Minibinder changes against a Lentisphaerota anti-anti-sigma factor

The target was an anti-anti-sigma factor from Lentisphaerota, possibly a single domain of it: MLLNISITSTGNEIRVKVAEQINFSNAAAFDQELLSVYGDTSKNIILDFTELDYISSAGLRSLIMCSKELAVNNKKLRCVLKKSSKIKNIFYLAGLYSVLNIEEI

The starting binder was: MKLSKKERKEILEYLMPFAKDEAKETAKAGKGKEEVKSFLAKMRKRFIELVGEENNEEIAKFFNDLTEEVFKIVEEVEKQ

Structure prediction before any mutation:
């Protein structure tokens, strides 16, 4: 399954939208896309997961690492979920609410 | 109880593919059944903390069954 990812840059923000799934077959591609985003700019990053239905443990590890790297450089990693999101509970289980700046819409 | 019955069902349904993906990653990294078992034990512990129950036969059966399924995945990847 190919990664359904869209990256847009406006002002001081980079918006990374991922739809469908971050799973075993595409988690490495997701990691590389994140590296290219936070390695190439000092802009604030917004992860738009409002259409994301699933994220694997490898995908979660990429989010945690990205958050740690940004925090070292005093940058924000913001994540947007729907209140009805399927991935919300795994974020609770994995402790991501203490690591990411999660906004539910 | 901290989670509704609907929320519990949704988490368990999510954990199925989540554990299978982790089993594949673990096996491709050259690790085995012990590492996958440890991962599942941690997930079970976290799940029980959210449900607020110390002992639940249905939860135990779910995780035992899932452990057997992911062991098969580890074995299949190791054969490749």
């Amino acid at each position: 399954m190919l990664l359904n990812i869209s990256i847009t840059s406006t002002g001081n923000e980079i918006r990374v939208k991922v739809a469908e799934q971050i799973n075993f077959s595409n988690a490495a591609a997701f990691d590389q896309e994140l590296l290219s985003v936070y390695g190439d700019t000092s802009k604030n990053i917004i992860l738009d997961f409002t259409e994301l239905d699933y994220i694997s443990s490898a995908g979660l590890r990429s989010l945690i690492m990205c958050s740690k790297e940004l925090a070292v450089n005093n940058k924000k990693l913001r994540c947007v979920l729907k209140k009805s999101s399927k991935i919300k509970n795994i974020f609770y289980l994995a402790g991501l609410y203490s690591v990411l700046n999660i906004e539910e819409i | 109880m901290k989670l509704s019955k609907k929320e519990r069902k949704e988490i368990l349904e999510y954990l199925m593919p989540f554990a299978k993906d982790e089993a594949k990653e673990t096996a491709k990294a050259g690790k085995g059944k012990e590492e996958v078992k440890s991962f599942l034990a941690k997930m079970r512990k976290r799940f029980i903390e959210l449900v607020g129950e110390e002992n639940n036969e249905e939860i135990a059966k779910f995780f035992n069954d899932l452990t057997e399924e992911v062991f098969k995945i580890v074995e299949e990847v190791e054969k490749q």

All structures and outcomes here were computed, and none was measured in an experiment.

Carrying glutamate 25 to methionine and arginine 46 to lysine, the first mutant was predicted to bind far worse than the starting design, which remained the working design. Glu25, in the binder's first helix, had rested against target Phe24 and Ala58. Arg46, in the second helix, had packed against target Leu93 and hydrogen-bonded to its backbone. Lysine keeps the charge with less reach, but the mutant could not be placed reliably and neither change could be singled out.

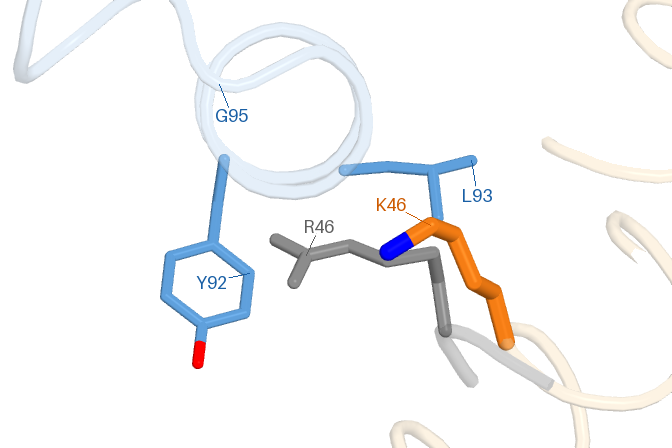
Arginine 46 to lysine near target Tyr92, Leu93 and Gly95, with the old side chain gray, the new one orange and target residues blue. Dashes in these pictures mark polar contacts in a single prediction; some don't hold up in repeat predictions, and the text doesn't count them.

With phenylalanine 47 changed to methionine, the binder was expected to attach much less firmly. This second-helix residue had only grazed target Leu93, too little contact to explain why the mutant had no dependable pose.

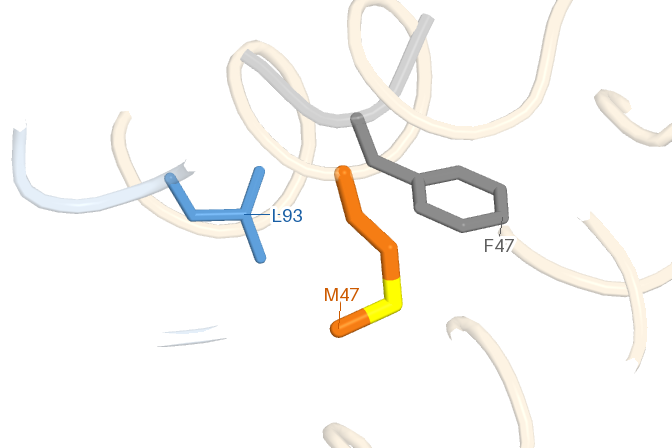
Phenylalanine 47 to methionine, overlaid on the earlier pose, beside target Leu93.

When introduced into the first helix, phenylalanine 18 to methionine impaired predicted binding. Phe18 had packed against target Ser56, Ser57, Leu60 and Ile90 while its backbone hydrogen-bonded to target Tyr54. The mutant's pose was uncertain, but a flexible chain may have filled this patch less well than a broad, flat ring.

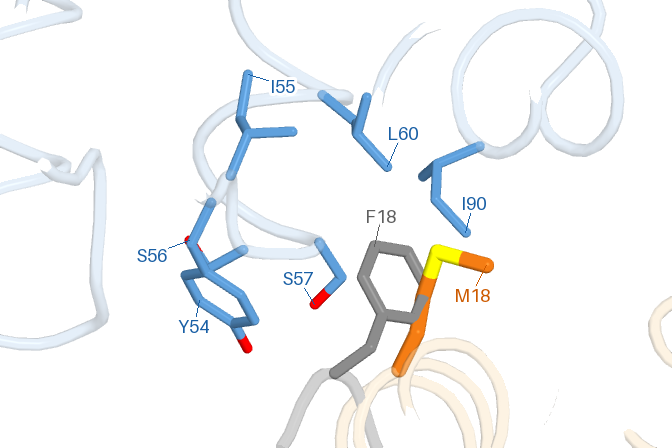
Phenylalanine 18 to methionine among target Tyr54, Ser56, Ser57, Leu60 and Ile90.

When phenylalanine 39 was changed to asparagine, predicted binding stayed about the same, and the change was not kept. The second-helix ring had brushed target Ser57, whereas asparagine made no lasting contact. The binder shifted, with gains and losses that may have cancelled. Its Phe18 traded target Ser56 and Ile90 for Ala94, its Asp21 left target Phe24, its Tyr14 reached target Leu60, and its Glu25 formed a salt bridge with target Arg61.

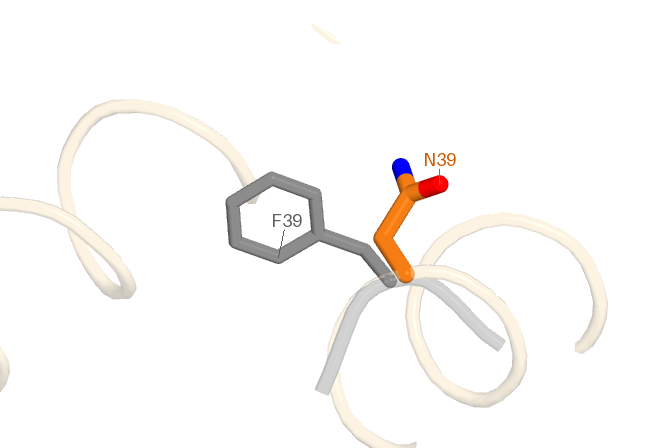
Phenylalanine 39 to asparagine, with the old binder overlaid on the new pose.

Carrying glutamate 7 to serine, the binder was predicted to bind better, and this mutant became the working design. Glu7, early in the first helix, had only skimmed target Asn89, and the smaller, uncharged serine made no steady contact. The contacts did not explain the gain.

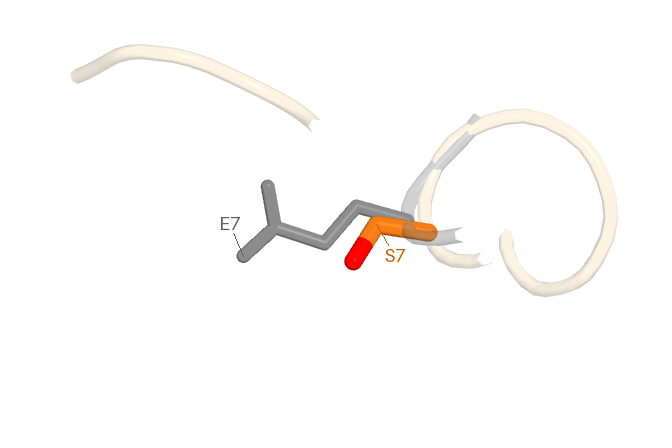
Close-up of glutamate 7 to serine.

With leucine 3 changed to proline, the binder was expected to attach far less firmly than the working design. Leu3 lay in the loop before the first helix and had no stable contact with the target. Proline restricts the backbone, but nothing at the interface showed why the predicted pose became unreliable.

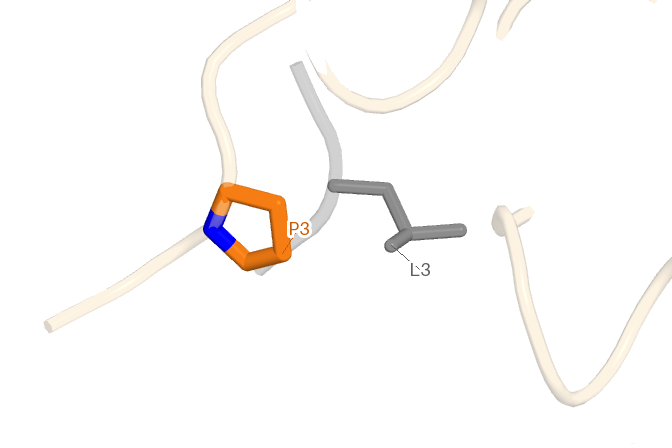
Leucine 3 to proline, overlaid on the earlier pose.

Introduced together into the first helix, lysine 24 to tyrosine and glutamate 25 to tyrosine impaired predicted binding. Both original side chains had lain against target Phe24, and Glu25 also against Ala58. The binder's Tyr24 found no steady partner, and its Tyr25 packed against target Arg61 instead. Binder Arg46 and Glu49 picked up target Tyr92, but Lys28 left target Phe24, Phe39 left Ser57, and Asp21 lost its hydrogen bond to Tyr54. Losing the cover over target Phe24 may have outweighed the gains.

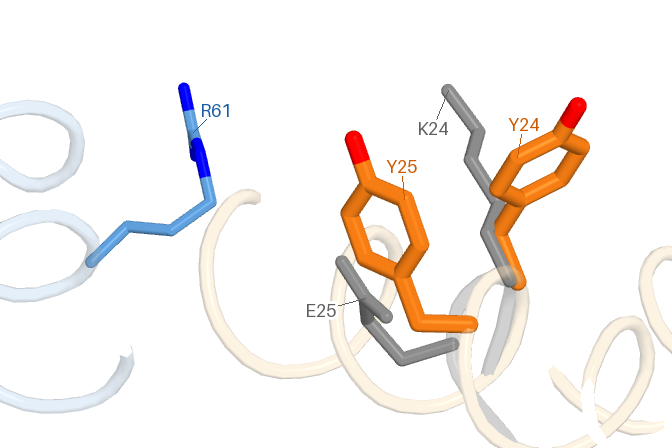
Lysine 24 to tyrosine and glutamate 25 to tyrosine, with target Arg61 and the old binder overlaid on the new pose.

When tyrosine 14 was changed to glutamate and methionine 43 to phenylalanine, predicted binding weakened sharply, leaving no trustworthy pose. Tyr14, in the first helix, had packed against target Tyr54, Lys86, Ile87 and Ile90 and hydrogen-bonded to the backbone of Ile55. Met43, in the second, had just reached target Leu93. A charge among largely nonpolar neighbors was a plausible cost, though this mutant could not separate the two changes.

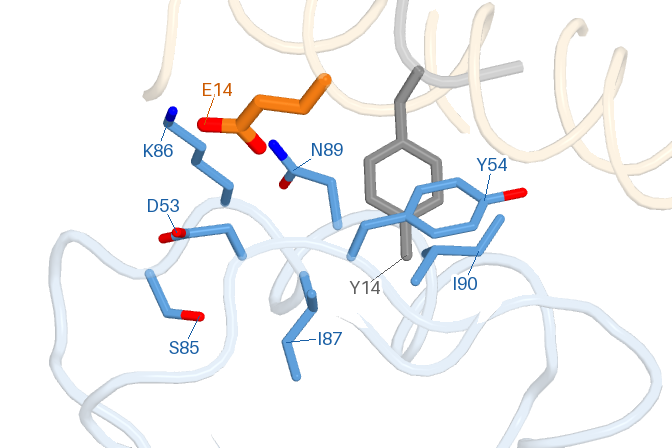
Tyrosine 14 to glutamate, overlaid on the earlier pose, near target Tyr54, Lys86, Ile87 and Ile90.

Carrying leucine 50 to tryptophan, the binder was predicted to bind much worse. Leu50, in the second helix, had sat against target Leu93. The mutant had no reliable placement, and the large indole ring may simply not have fitted.

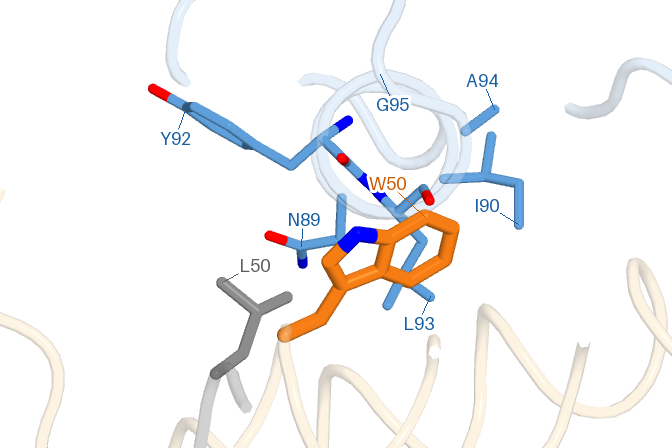
Leucine 50 to tryptophan, overlaid on the earlier pose, near target Asn89, Tyr92 and Leu93.

With tyrosine 14 changed to phenylalanine, the binder was expected to attach less firmly. The ring still met target Tyr54, Lys86 and Ile90, but lost Ile87 and the hydrogen bond to the Ile55 backbone. Binder Phe18 also slipped off target Ser56 and Ile90, and Asp21 lost its bond to target Tyr54. Since only a hydroxyl had been removed, that group probably helped hold the helix in position.

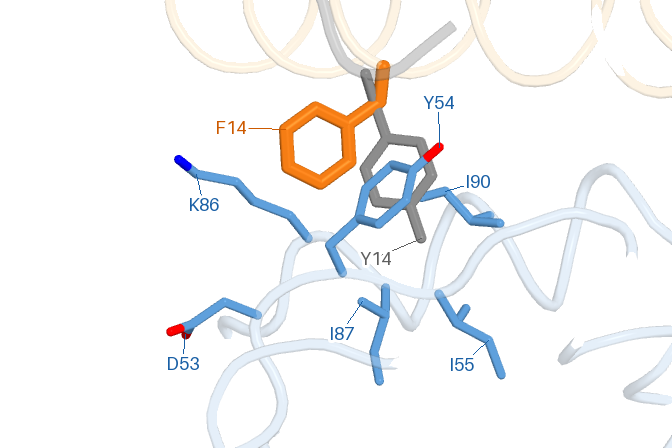
Tyrosine 14 to phenylalanine among target Tyr54, Ile55, Lys86, Ile87 and Ile90.

When introduced into the binder, lysine 24 to valine severely impaired predicted binding, and the pose became doubtful. The lysine had packed against target Phe24. Its long, flexible chain may have reached that ring in a way that neither short, branched valine nor the earlier, stiffer tyrosine could.

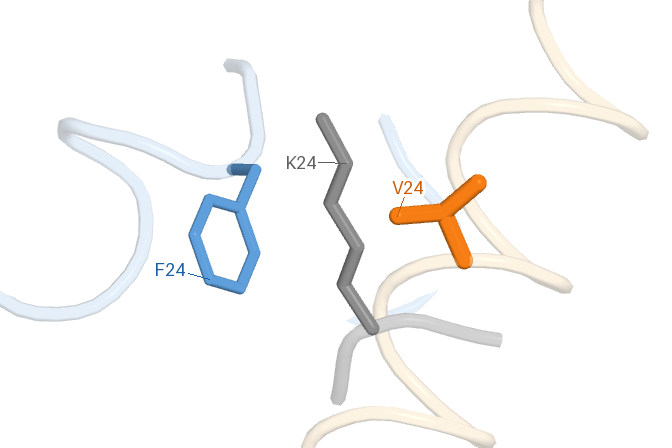
Lysine 24 to valine, overlaid on the earlier pose, beside target Phe24.

When leucine 3 was changed to proline and phenylalanine 47 to tyrosine, predicted binding improved, and both changes entered the working design. Pro3 had no steady target contact, and Tyr47 grazed target Leu93 just as phenylalanine had, so contacts gave no explanation. The same proline had fared badly alone, suggesting that its effect depended on residue 47. The tyrosine was not tested separately.

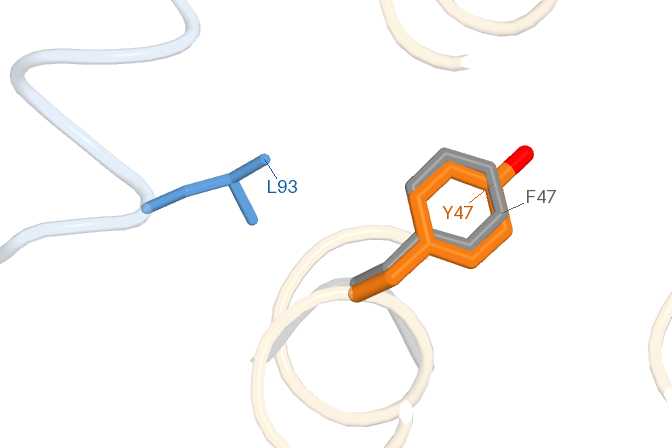
Phenylalanine 47 to tyrosine beside target Leu93.

Carrying leucine 15 to glutamine, the binder was predicted to bind far worse and could not be positioned with confidence. Leu15, in the first helix, had only lightly touched target Ile90 and Leu93. A polar amide may have suited that greasy spot poorly, or disturbed the binder's own packing.

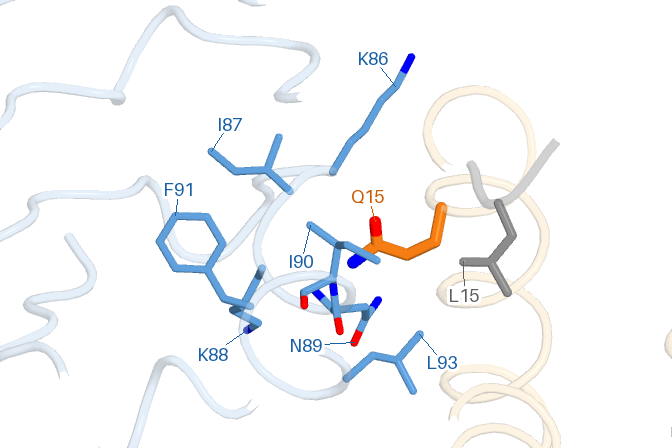
Leucine 15 to glutamine, overlaid on the earlier pose, near target Ile90 and Leu93.

With leucine 15 changed to tryptophan and arginine 46 to tryptophan, the binder was expected to attach much less firmly. Both original residues had bordered target Leu93, with Arg46 hydrogen-bonded to its backbone. Two bulky rings could have crowded the site and removed that bond, but no credible pose emerged to show which change mattered.

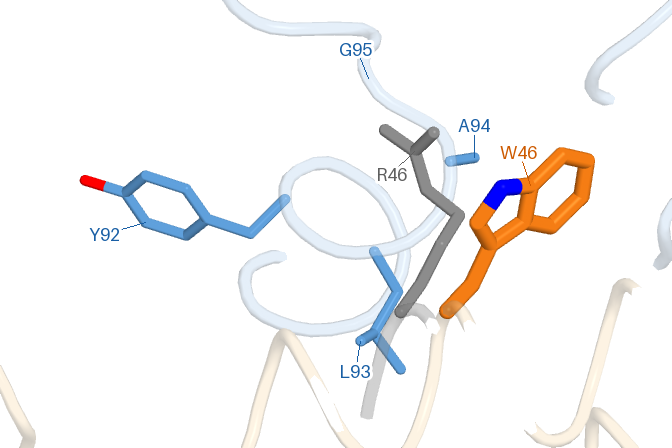
Arginine 46 to tryptophan, overlaid on the earlier pose, near target Tyr92, Leu93 and Ala94.

Introduced alone, tyrosine 14 to glutamate impaired predicted binding. Glutamate only brushed target Lys86 and Ile90, giving up the packing against Tyr54 and Ile87 and the bond to Ile55. Binder Pro17 and Phe18 lost their backbone hydrogen bonds to target Tyr54, and Pro17 no longer packed against it, although Arg46 gained target Tyr92. Taken with the phenylalanine mutant, this suggested that both the ring and the hydroxyl of Tyr14 mattered.

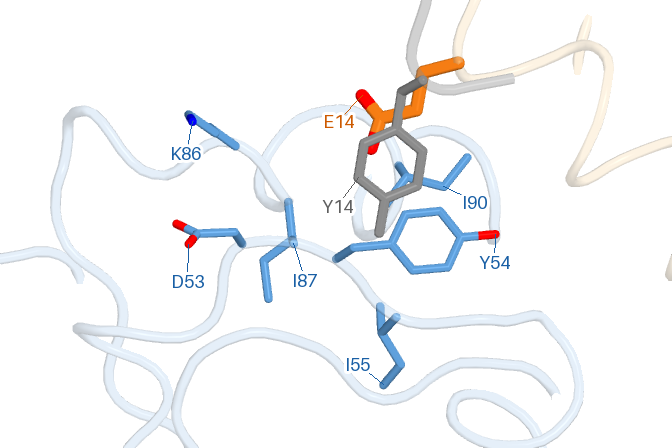
Tyrosine 14 to glutamate among target Tyr54, Ile55, Lys86, Ile87 and Ile90.

When methionine 16 was changed to valine, predicted binding improved, and the change was carried forward. Neither side chain at this first-helix position made steady contact with the target, so any benefit was presumably indirect.

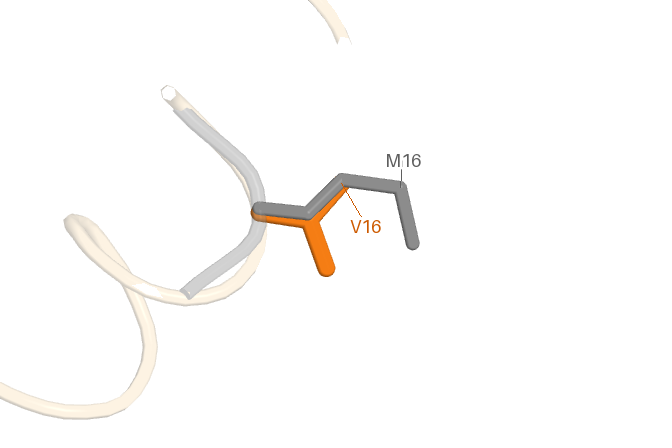
Close-up of methionine 16 to valine.

Carrying tyrosine 47 to valine, the binder was predicted to bind better again, and this mutant became the working design. Valine packed against target Leu93, which tyrosine had merely grazed. Its compact, branched shape may have let the second helix settle closer. Nonpolar character alone could not account for this, since methionine had fared badly here in the starting design.

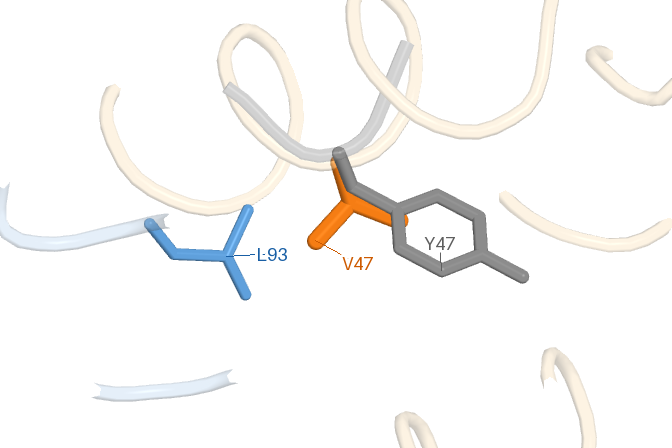
Tyrosine 47 to valine beside target Leu93.

With leucine 50 changed to methionine, the binder was expected to attach about as firmly, and leucine was retained. Methionine kept the packing against target Leu93 but lost Tyr92. The position appeared to accept a nonpolar side chain near leucine's size, though not one as large as tryptophan.

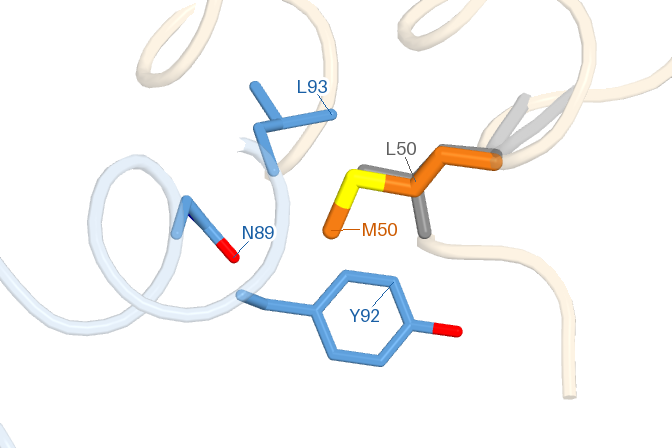
Leucine 50 to methionine near target Asn89, Tyr92 and Leu93.

Introduced together, phenylalanine 18 to isoleucine and glutamate 25 to arginine greatly impaired predicted binding and left the pose unresolved. The pair removed the ring from the patch around target Leu60 and Ile90, and put a positive charge where Glu25 had met target Phe24 and Ala58, not far from Arg61. Either change could have been responsible.

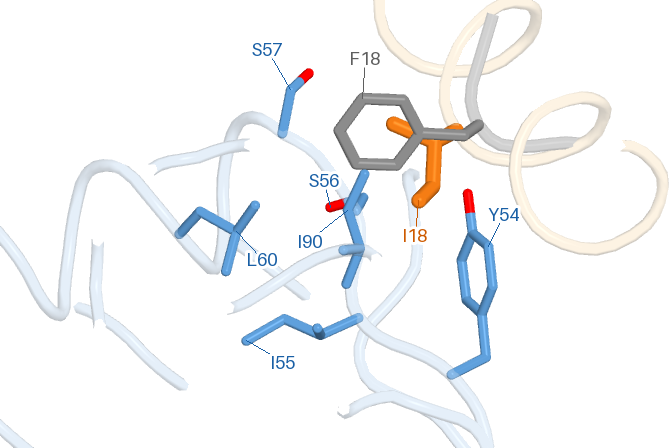
Phenylalanine 18 to isoleucine, overlaid on the earlier pose, among target Tyr54, Ser56, Ser57, Leu60 and Ile90.

The best design overall carried leucine 3 to proline, glutamate 7 to serine, methionine 16 to valine and phenylalanine 47 to valine, the latter by way of tyrosine. It was predicted to bind far better than the starting design, with a confidently modelled interface.

Its sequence was: MKPSKKSRKEILEYLVPFAKDEAKETAKAGKGKEEVKSFLAKMRKRVIELVGEENNEEIAKFFNDLTEEVFKIVEEVEKQ

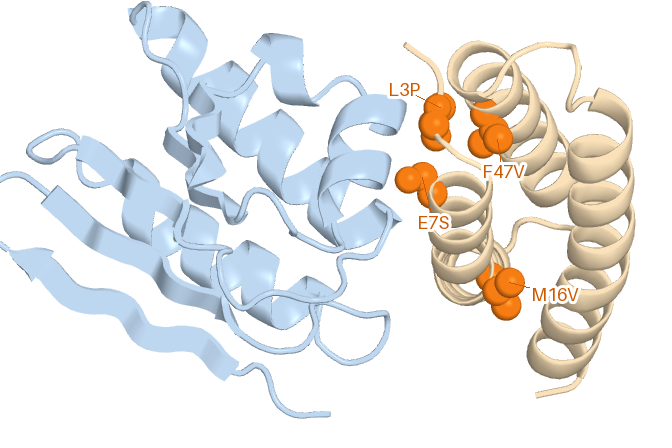
The final complex, with the target pale blue, the binder pale orange and side chains that differ from the start as orange spheres.

Against this target, the predictions favored a first helix anchored by two aromatic residues: Tyr14, bonded to the backbone of target Ile55, and Phe18, covering target Ser56, Ser57, Leu60 and Ile90. In the final model, target Tyr54 hydrogen-bonded to binder Asp21 and to the backbone at Pro17 and Phe18, while binder Glu22 paired with target Ser57 and Arg61. Binder Asp21 and the long chains of Lys24, Glu25 and Lys28 surrounded target Phe24.

Around target Leu93, the predictions favored modest nonpolar side chains, with valine at binder position 47 and leucine or methionine at 50, alongside Met43 and the backbone-bonding Arg46. They argued against replacing Tyr14 or Phe18, putting glutamine at 15 or valine at 24, and crowding target Leu93 with tryptophan. Every mutant that altered Glu25 or Arg46 also fared worse, though each carried a second change. Pro3, Ser7 and Val16 came with predicted gains that no target contact explained, so they may not transfer to another binder.